# Substitutions in an antibody Fv against a Bacillus YolD-like protein

The target was a YolD-like family protein from Bacillus.

Target sequence: MLPEHVARLNPIIDEQQAEEFEAAIAYAMSVNKPLIFSIYESGVVNQLKGFTQYINYEKKMLHIKELSDDIHFVLLDDIVGVSYD

Starting Fv, numbered sequentially along each chain: VH: EVQLVESGGGLVQPGGSLRLSCAASGFDVGLLGIHWVRQSPGKGLEWVARIYYLLGTIRYADSVKGRFTISADTSKNTAYLQMNSLRAEDTAIYYCSRSSPPSPHSMAYWGQGTLVTVSS VL: DIQMTQSPILLSASVGDRVTITCRASQDINNYLAWYQQRTNGSPRLLIYSASTLQSGVPSRFSGSRSGTDFTLTISSLQPEDIADYYCQQSQSSIYTFGAGTKVEIK

Predicted structure:
Amino acid sequence: MLPEHVARLNPIIDEQQAEEFEAAIAYAMSVNKPLIFSIYESGVVNQLKGFTQYINYEKKMLHIKELSDDIHFVLLDDIVGVSYD
Amino acid sequence: EVQLVESGGGLVQPGGSLRLSCAASGFDVGLLGIHWVRQSPGKGLEWVARIYYLLGTIRYADSVKGRFTISADTSKNTAYLQMNSLRAEDTAIYYCSRSSPPSPHSMAYWGQGTLVTVSS
Amino acid sequence: DIQMTQSPILLSASVGDRVTITCRASQDINNYLAWYQQRTNGSPRLLIYSASTLQSGVPSRFSGSRSGTDFTLTISSLQPEDIADYYCQQSQSSIYTFGAGTKVEIK
């Protein structure tokens, strides 16, 4: 049962890690640099390198554009790591 | 450029309510942490509350918990502090501020502040 | 809550002096420590974040260091415009706390 005043982004990461990921995303967007995202799906962690183009706040979803110009739609709840390139 | 402008301060009697606004420009209030920090004569700076809208996390200082509510409206790019059951010790200048990427745990951007006076 | 004990409360120095302000945390806060300057009638201004990283646009005479739970802000050569109050702030916990402040004045 979650506390009424606290929502969690991803049960695998703690709140402080989530804040650090959000700050990295905001910074990289502001300076137009790519990030390396670690994405957990179905028991597997895959990496995606790309530029965050847009954030859908209702869906908690990032639109990430790879260097190849492919666009990925990634739920914030699936992100388990963010690092600078 | 990043700007934060507070409004809604004023004189109120103990037990009263006020709603402060923090109008933001140059960034999205939904992405970064928005904080309220107050400064009273003789007590210096006191952190009050923060909201990370996208993450869905909210935190309050113990001194205001249960009386104050922080919120944000991303369509207006504005954060709010609803202050209820006000006490004399809540008298202060209230600043809104923003998290400072690449470090999320400091505040590089501050408004000019809005004065709240709680006095009978 | 994590207490930040800041000293001195008042510091009087001459232009050109090396000035040192100290904050001690009541428990380990890693590098989650920021320093702020506040001039009379002004809003706080971030000087140092992550204990030792200089914020963009802040003069290089400002520096920060850490030794365990002791944190130091140094002004290598005090200037008249550095007359201000200085605060440290920890962010290790989700409840942020500030030191009580140090007033710096020119004697």

All the structures and binding outcomes described here were computed, and none was measured.

1. Against the target, the VH p.Leu54Ile variant was predicted to perform worse than its parent, the starting Fv. Leu54, in CDR-H2, had rested against target Ile55, Tyr57, Lys60 and Leu76, a largely hydrophobic patch. The variant could not be placed reliably, so its contacts were unknown. Isoleucine has the same volume as leucine but branches nearer the backbone, which suggested that shape mattered here as well as hydrophobicity. The parent was kept.

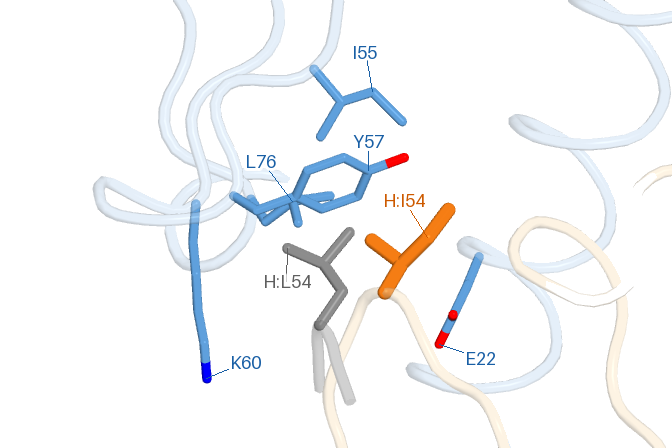
VH p.Leu54Ile beside target Ile55, Tyr57, Lys60 and Leu76, with the old side chain in gray, the new one in orange and target residues in blue. These views use one predicted model apiece and draw its polar contacts as dashes; the description keeps to bonds found in a majority of the models.

2. According to the prediction, VH p.Leu32Met + p.Leu54Phe made the binder worse at holding the target. Leu32, in CDR-H1, had lain against Ala26 on a target helix, while Leu54 had occupied the patch around target Ile55. No dependable binding mode emerged. The phenyl ring may have fitted that patch poorly, or the more flexible methionine may have been at fault, but their effects could not be separated. Neither was retained.

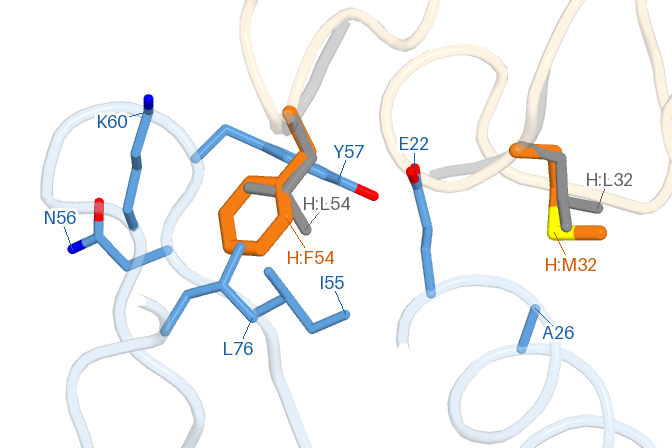
VH p.Leu32Met + p.Leu54Phe with target Glu22, Ala26, Ile55, Tyr57, Lys60 and Leu76.

3. VH p.Asp28Asn: a worse binder in the prediction. Asp28, in CDR-H1, had hydrogen-bonded to Tyr57 in a target loop. Asparagine is nearly the same shape, but its neutral amide is generally a weaker acceptor than a carboxylate. A poorer hydrogen bond was therefore a plausible cause, although the modelled complex was too uncertain to show it. Aspartate stayed.

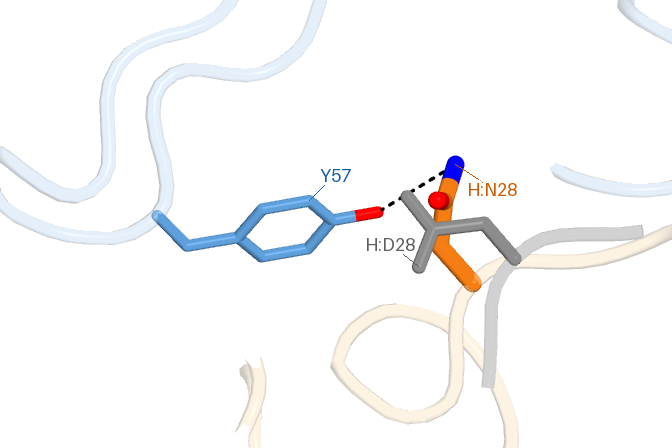
VH p.Asp28Asn with target Tyr57.

4. The VH p.Leu54Trp variant performed worse against the target than the parent in the calculation, and was dropped. Where the indole would sit remained unresolved. Tryptophan offered much more nonpolar surface to target Ile55 and Leu76, yet, like isoleucine, it failed to match leucine. The likeliest reading was that this patch suited a particular contour and had little use for extra bulk.

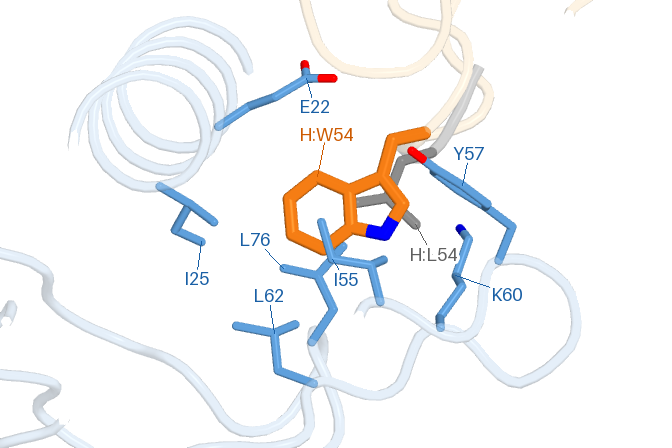
VH p.Leu54Trp among target Ile25, Ile55, Tyr57, Lys60, Leu62 and Leu76.

5. VH p.Asp28Ile + p.Leu54Tyr was predicted to make the binder far worse at holding the target. Both original residues had touched target Tyr57, one through a hydrogen bond and the other through packing. An isoleucine side chain cannot form that bond, and tyrosine brought another ring to position 54. The pair may thus have disturbed both contacts at once, but there was no trustworthy structure to check, and it was discarded.

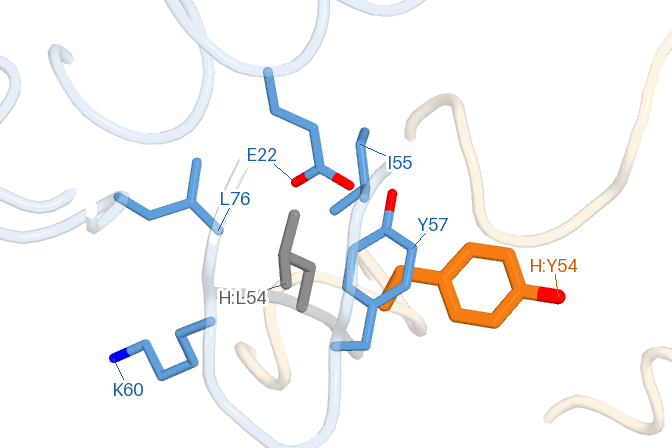
VH p.Leu54Tyr with target Glu22, Ile55, Tyr57, Lys60 and Leu76.

6. VH p.Tyr53Met + p.Gly56Leu: a far worse binder, as modelled. In CDR-H2, Tyr53 had leaned on target Tyr57, whereas Gly56 had made no lasting contact. The variant had no well-defined position on the target. Methionine gave up a pairing of aromatic side chains, and replacing glycine may have strained the loop that carried VH Leu54 and Leu55. Either could have caused the loss, and the parent stood.

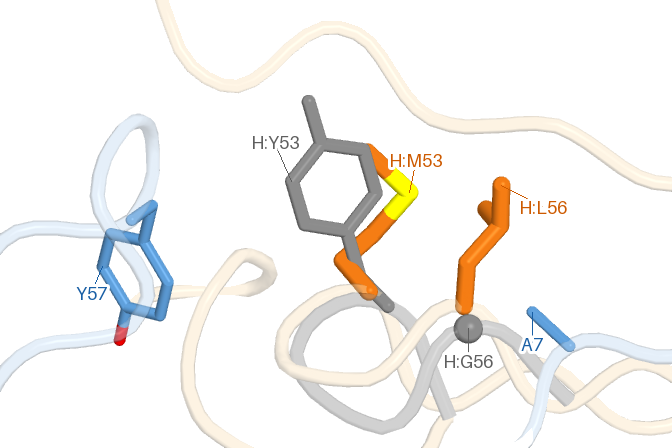
VH p.Tyr53Met + p.Gly56Leu, overlaid on the parent's pose, with target Ala7 and Tyr57.

7. Against the target, the VH p.Tyr52Leu + p.Ile58Ser variant was computed to perform worse than the parent. Tyr52, in CDR-H2, had lain against Glu19 on the target helix, while Ile58 had lacked a steady partner. Leucine may have covered the glutamate less well than a flat ring, or serine may have given the loop less internal support. The new contacts were too uncertain to tell, and neither substitution went forward.

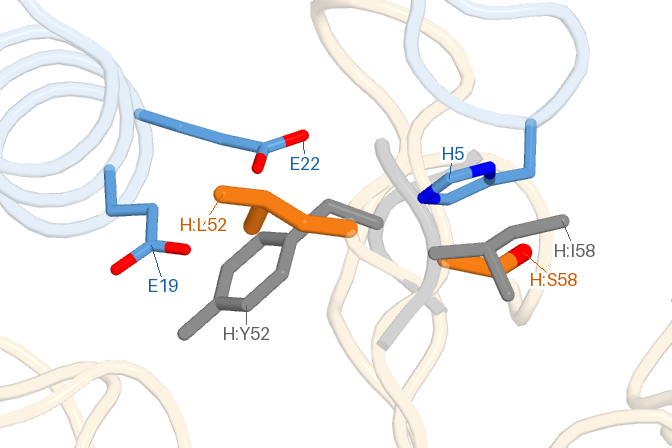
VH p.Tyr52Leu + p.Ile58Ser, overlaid on the parent's pose, with target His5, Glu19 and Glu22.

8. According to the prediction, VH p.Gly30Ser left the binder far worse at holding the target. Gly30, in CDR-H1, had only grazed target Glu22 and Tyr57, and the variant could not be positioned with confidence, so contacts did not explain a loss this large. There may have been no room for a side chain, or the loop may have needed backbone angles that glycine adopts most easily. Glycine was kept.

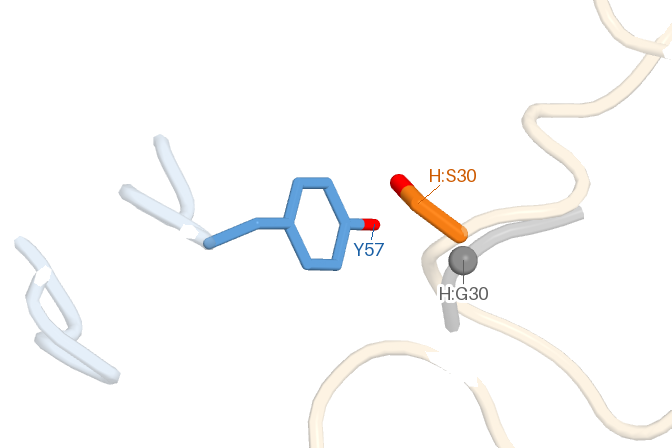
VH p.Gly30Ser, overlaid on the parent's pose, with target Tyr57.

9. VH p.Leu55Gly: a worse predicted binder. Leu55, in CDR-H2, had covered target Ala18, Glu19 and Glu22. Even an acidic helix offers nonpolar surface, through alanine methyl groups and the methylenes of its glutamates. No reliable complex was obtained, but removing the side chain presumably forfeited that packing and may also have loosened the loop. Leucine remained.

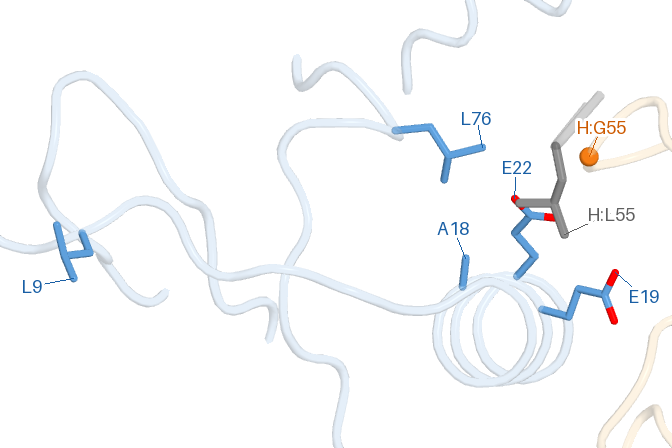
VH p.Leu55Gly with target Leu9, Ala18, Glu19, Glu22 and Leu76.

10. The VH p.Leu31Val variant was predicted to do worse against the target than the parent, and was set aside. Leu31, in CDR-H1, had spanned Glu22 and Ala26 on the target helix and Ile55 on a target strand. Valine is a carbon shorter and probably could not reach both surfaces, although its actual contacts were not established.

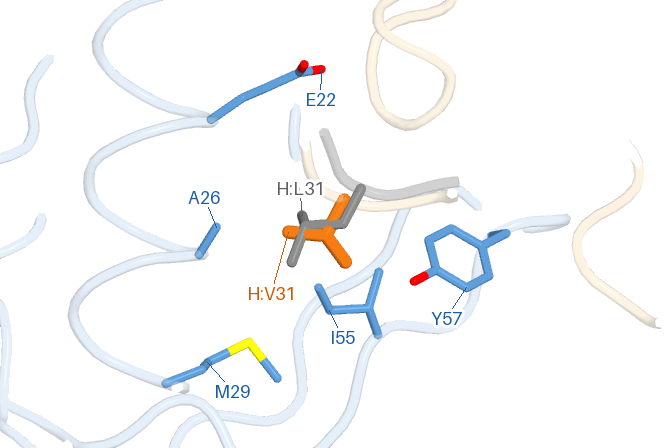
VH p.Leu31Val with target Glu22, Ala26, Met29, Ile55 and Tyr57.

11. In the calculation, VH p.Leu31Pro made the binder worse at holding the target. The prediction did not settle on a binding mode. Like valine, proline lacks the reach of leucine, and it also restricts the backbone and removes an amide hydrogen. Both results at this position were consistent with a need to bridge the target's helix and strand, and Leu31 was retained.

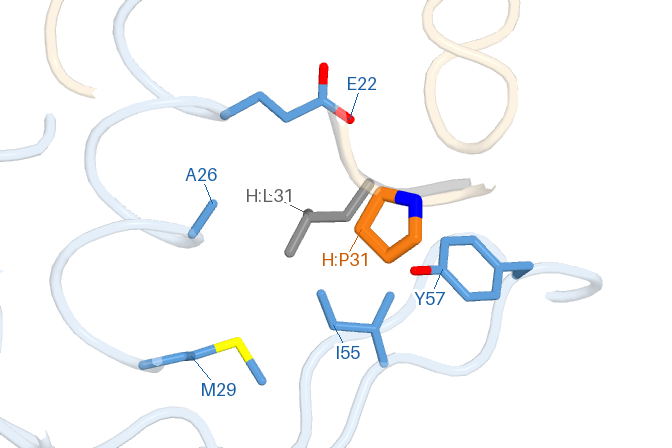
VH p.Leu31Pro, overlaid on the parent's pose, with target Glu22, Ala26, Met29, Ile55 and Tyr57.

12. VH p.Thr57Asn + p.Pro104His: a far worse binder by prediction. Thr57, in CDR-H2, had touched target Glu15, and Pro104, in CDR-H3, had sat against target Glu19, Glu20 and Ala23. Neither replacement could be located reliably at the interface. Histidine may have been too bulky or left CDR-H3 less rigid, while asparagine lacked the methyl group that threonine could use for packing. The blame could not be apportioned, and both were dropped.

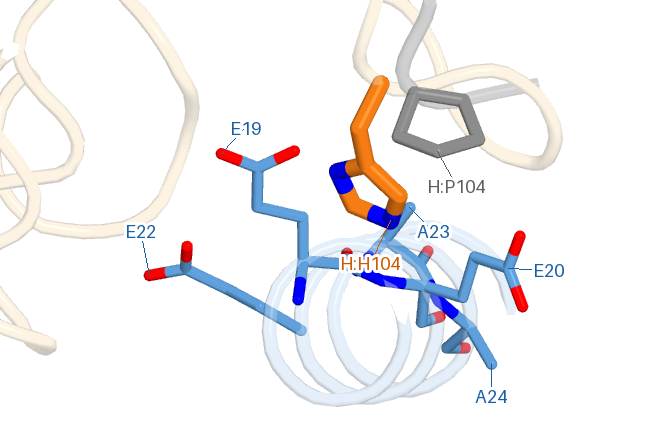
VH p.Pro104His, overlaid on the parent's pose, with target Glu19, Glu20 and Ala23.

13. Against the target, the VH p.His105Tyr variant was predicted to perform better than the parent. His105, in CDR-H3, had contacted target Gln16. Tyrosine kept that contact and also reached target Glu20, both packing against it and hydrogen-bonding to it. A longer aromatic side chain tipped with a hydroxyl donor suits a carboxylate, which probably accounted for the gain. Elsewhere, the backbone of VH Leu32 acquired a hydrogen bond to target Glu22. This variant became the parent.

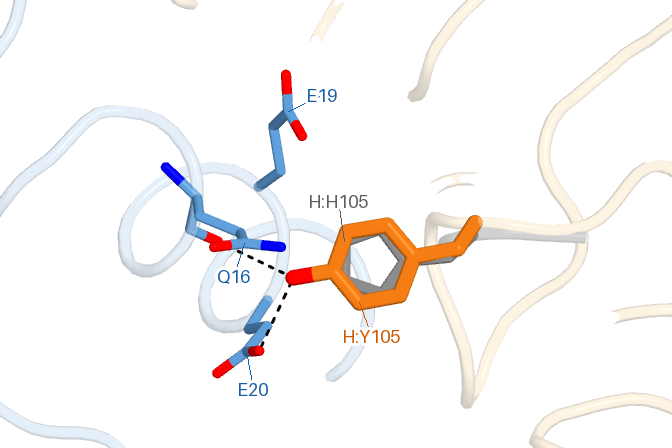
VH p.His105Tyr with target Gln16, Glu19 and Glu20.

14. According to the prediction, VH p.Ile58Lys + p.Pro104Val made the binder far worse at holding the target. In the new parent, Ile58 had brushed target Pro3 and Glu4, and lysine found no steady partner. Val104 still met target Glu20 and Ala23 but lost proline's contact with Glu19. VH Leu55 also came away from target Glu22, and VH Thr57 from target Glu15, although the VL Ser91 backbone gained a hydrogen bond to target Gln16. The pattern suggested poorer seating along the helix, without showing which substitution was responsible. Neither was kept.

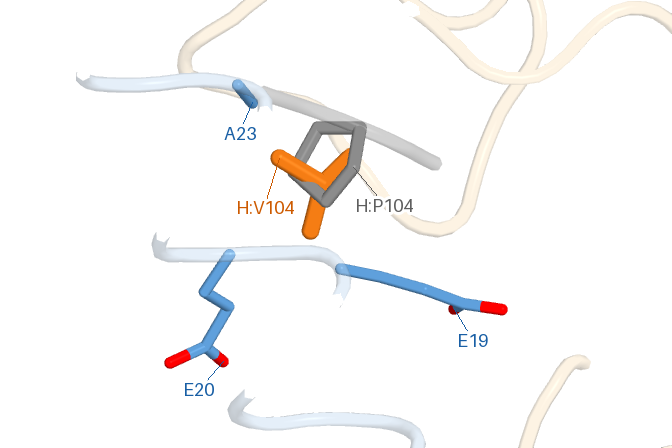
VH p.Pro104Val with target Glu19, Glu20 and Ala23.

15. VH p.Leu32Gly + VL p.Tyr32Gln: a better binder, as computed. In VH, glycine gave up leucine's packing against target Ala23 and Ala26 but preserved the backbone hydrogen bond to Glu22. In CDR-L1, Tyr32 had only skimmed target Gln16 and Glu20, whereas glutamine hydrogen-bonded to Gln16, as the VL Ser91 backbone now did too. VH Ser100 gained contact with target Ala23 as VH Pro104 lost it, while VH Leu54 parted from target Lys60 and VH Pro102 from target Tyr27. Glycine may have let the helix settle differently, and glutamine's amide, both donor and acceptor, was a natural partner for Gln16. Neither was tested alone, so the credit belonged to the pair, which went forward in the new parent.

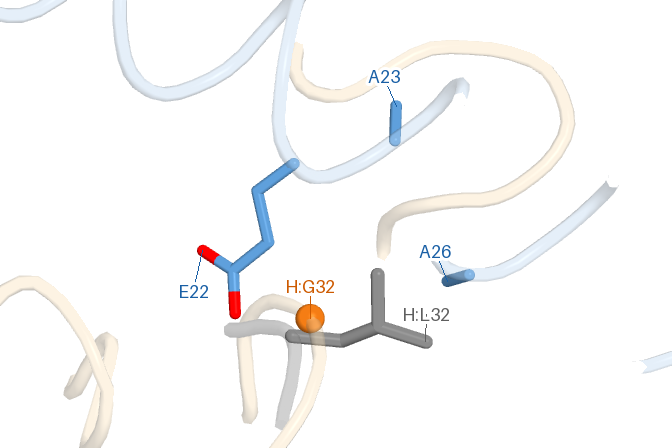
VH p.Leu32Gly with target Glu22, Ala23 and Ala26.

16. Against the target, the VH p.Gly30Ser + p.Tyr52Asp variant was predicted to perform far worse than the parent, and was rejected. Gly30 had still lain just within reach of target Glu22 and Tyr57, and Tyr52 against target Glu19. The variant yielded no credible complex. Aspartate would have put a negative charge near Glu19, making repulsion plausible. However, the serine alone had been very damaging in variant 8, so the aspartate's share was unknown.

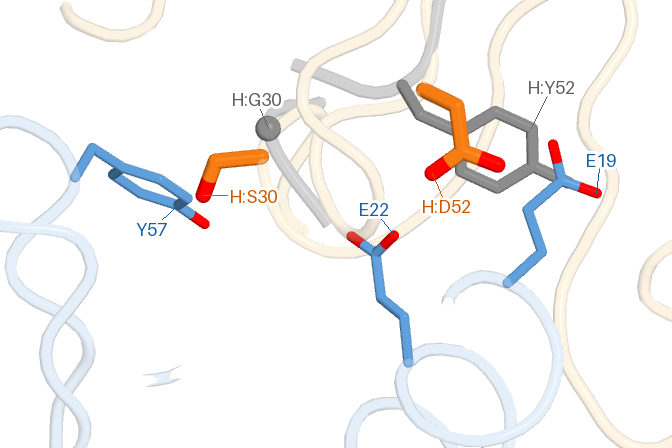
VH p.Gly30Ser + p.Tyr52Asp, overlaid on the parent's pose, with target Glu19, Glu22 and Tyr57.

The best design overall was variant 15, carrying VH p.Leu32Gly + VH p.His105Tyr + VL p.Tyr32Gln. It was predicted to bind far better than the starting Fv, and its interface was modelled with confidence.

Final Fv: VH: EVQLVESGGGLVQPGGSLRLSCAASGFDVGLGGIHWVRQSPGKGLEWVARIYYLLGTIRYADSVKGRFTISADTSKNTAYLQMNSLRAEDTAIYYCSRSSPPSPYSMAYWGQGTLVTVSS VL: DIQMTQSPILLSASVGDRVTITCRASQDINNQLAWYQQRTNGSPRLLIYSASTLQSGVPSRFSGSRSGTDFTLTISSLQPEDIADYYCQQSQSSIYTFGAGTKVEIK

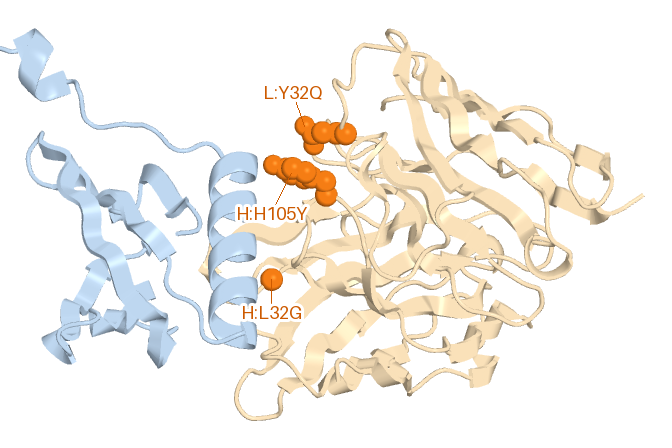
The whole final complex, with the target in pale blue, the binder in pale orange and the side chains that differ from the start as orange spheres.

Along the target's acidic helix, the predictions favored a mixture of positive charge, close packing and hydrogen bonds. VH Arg50 formed salt bridges with target Glu15 and Glu19, and VH Arg59 with Glu15, although neither arginine was varied. Packing came from an aromatic ring at VH 52, leucine at VH 55 and the compact VH Thr57, Ser100, Pro101 and Pro104. Both predicted improvements added hydrogen bonds around target Gln16 and Glu20. In the final model, VH Tyr105 bonded to Glu20 and the backbone of Gln16, while VL Gln32 and the VL Ser91 backbone also engaged Gln16. At VH 32, the backbone alone served to bond to target Glu22.

Around target Ile55, Tyr57 and Leu76, the predictions favored leucines at VH 31 and 54, a carboxylate at VH 28 and glycine at VH 30, with VH Tyr53 resting against Tyr57. The clearest things to avoid were serine at VH 30, asparagine at VH 28, shorter side chains at VH 31 or 55, and isoleucine or a bulky ring at VH 54. Replacements of VH Tyr52, Tyr53, Gly56, Thr57, Ile58 and Pro104 were tried only in pairs, all predicted to bind worse, so the case for keeping each of those residues was less certain.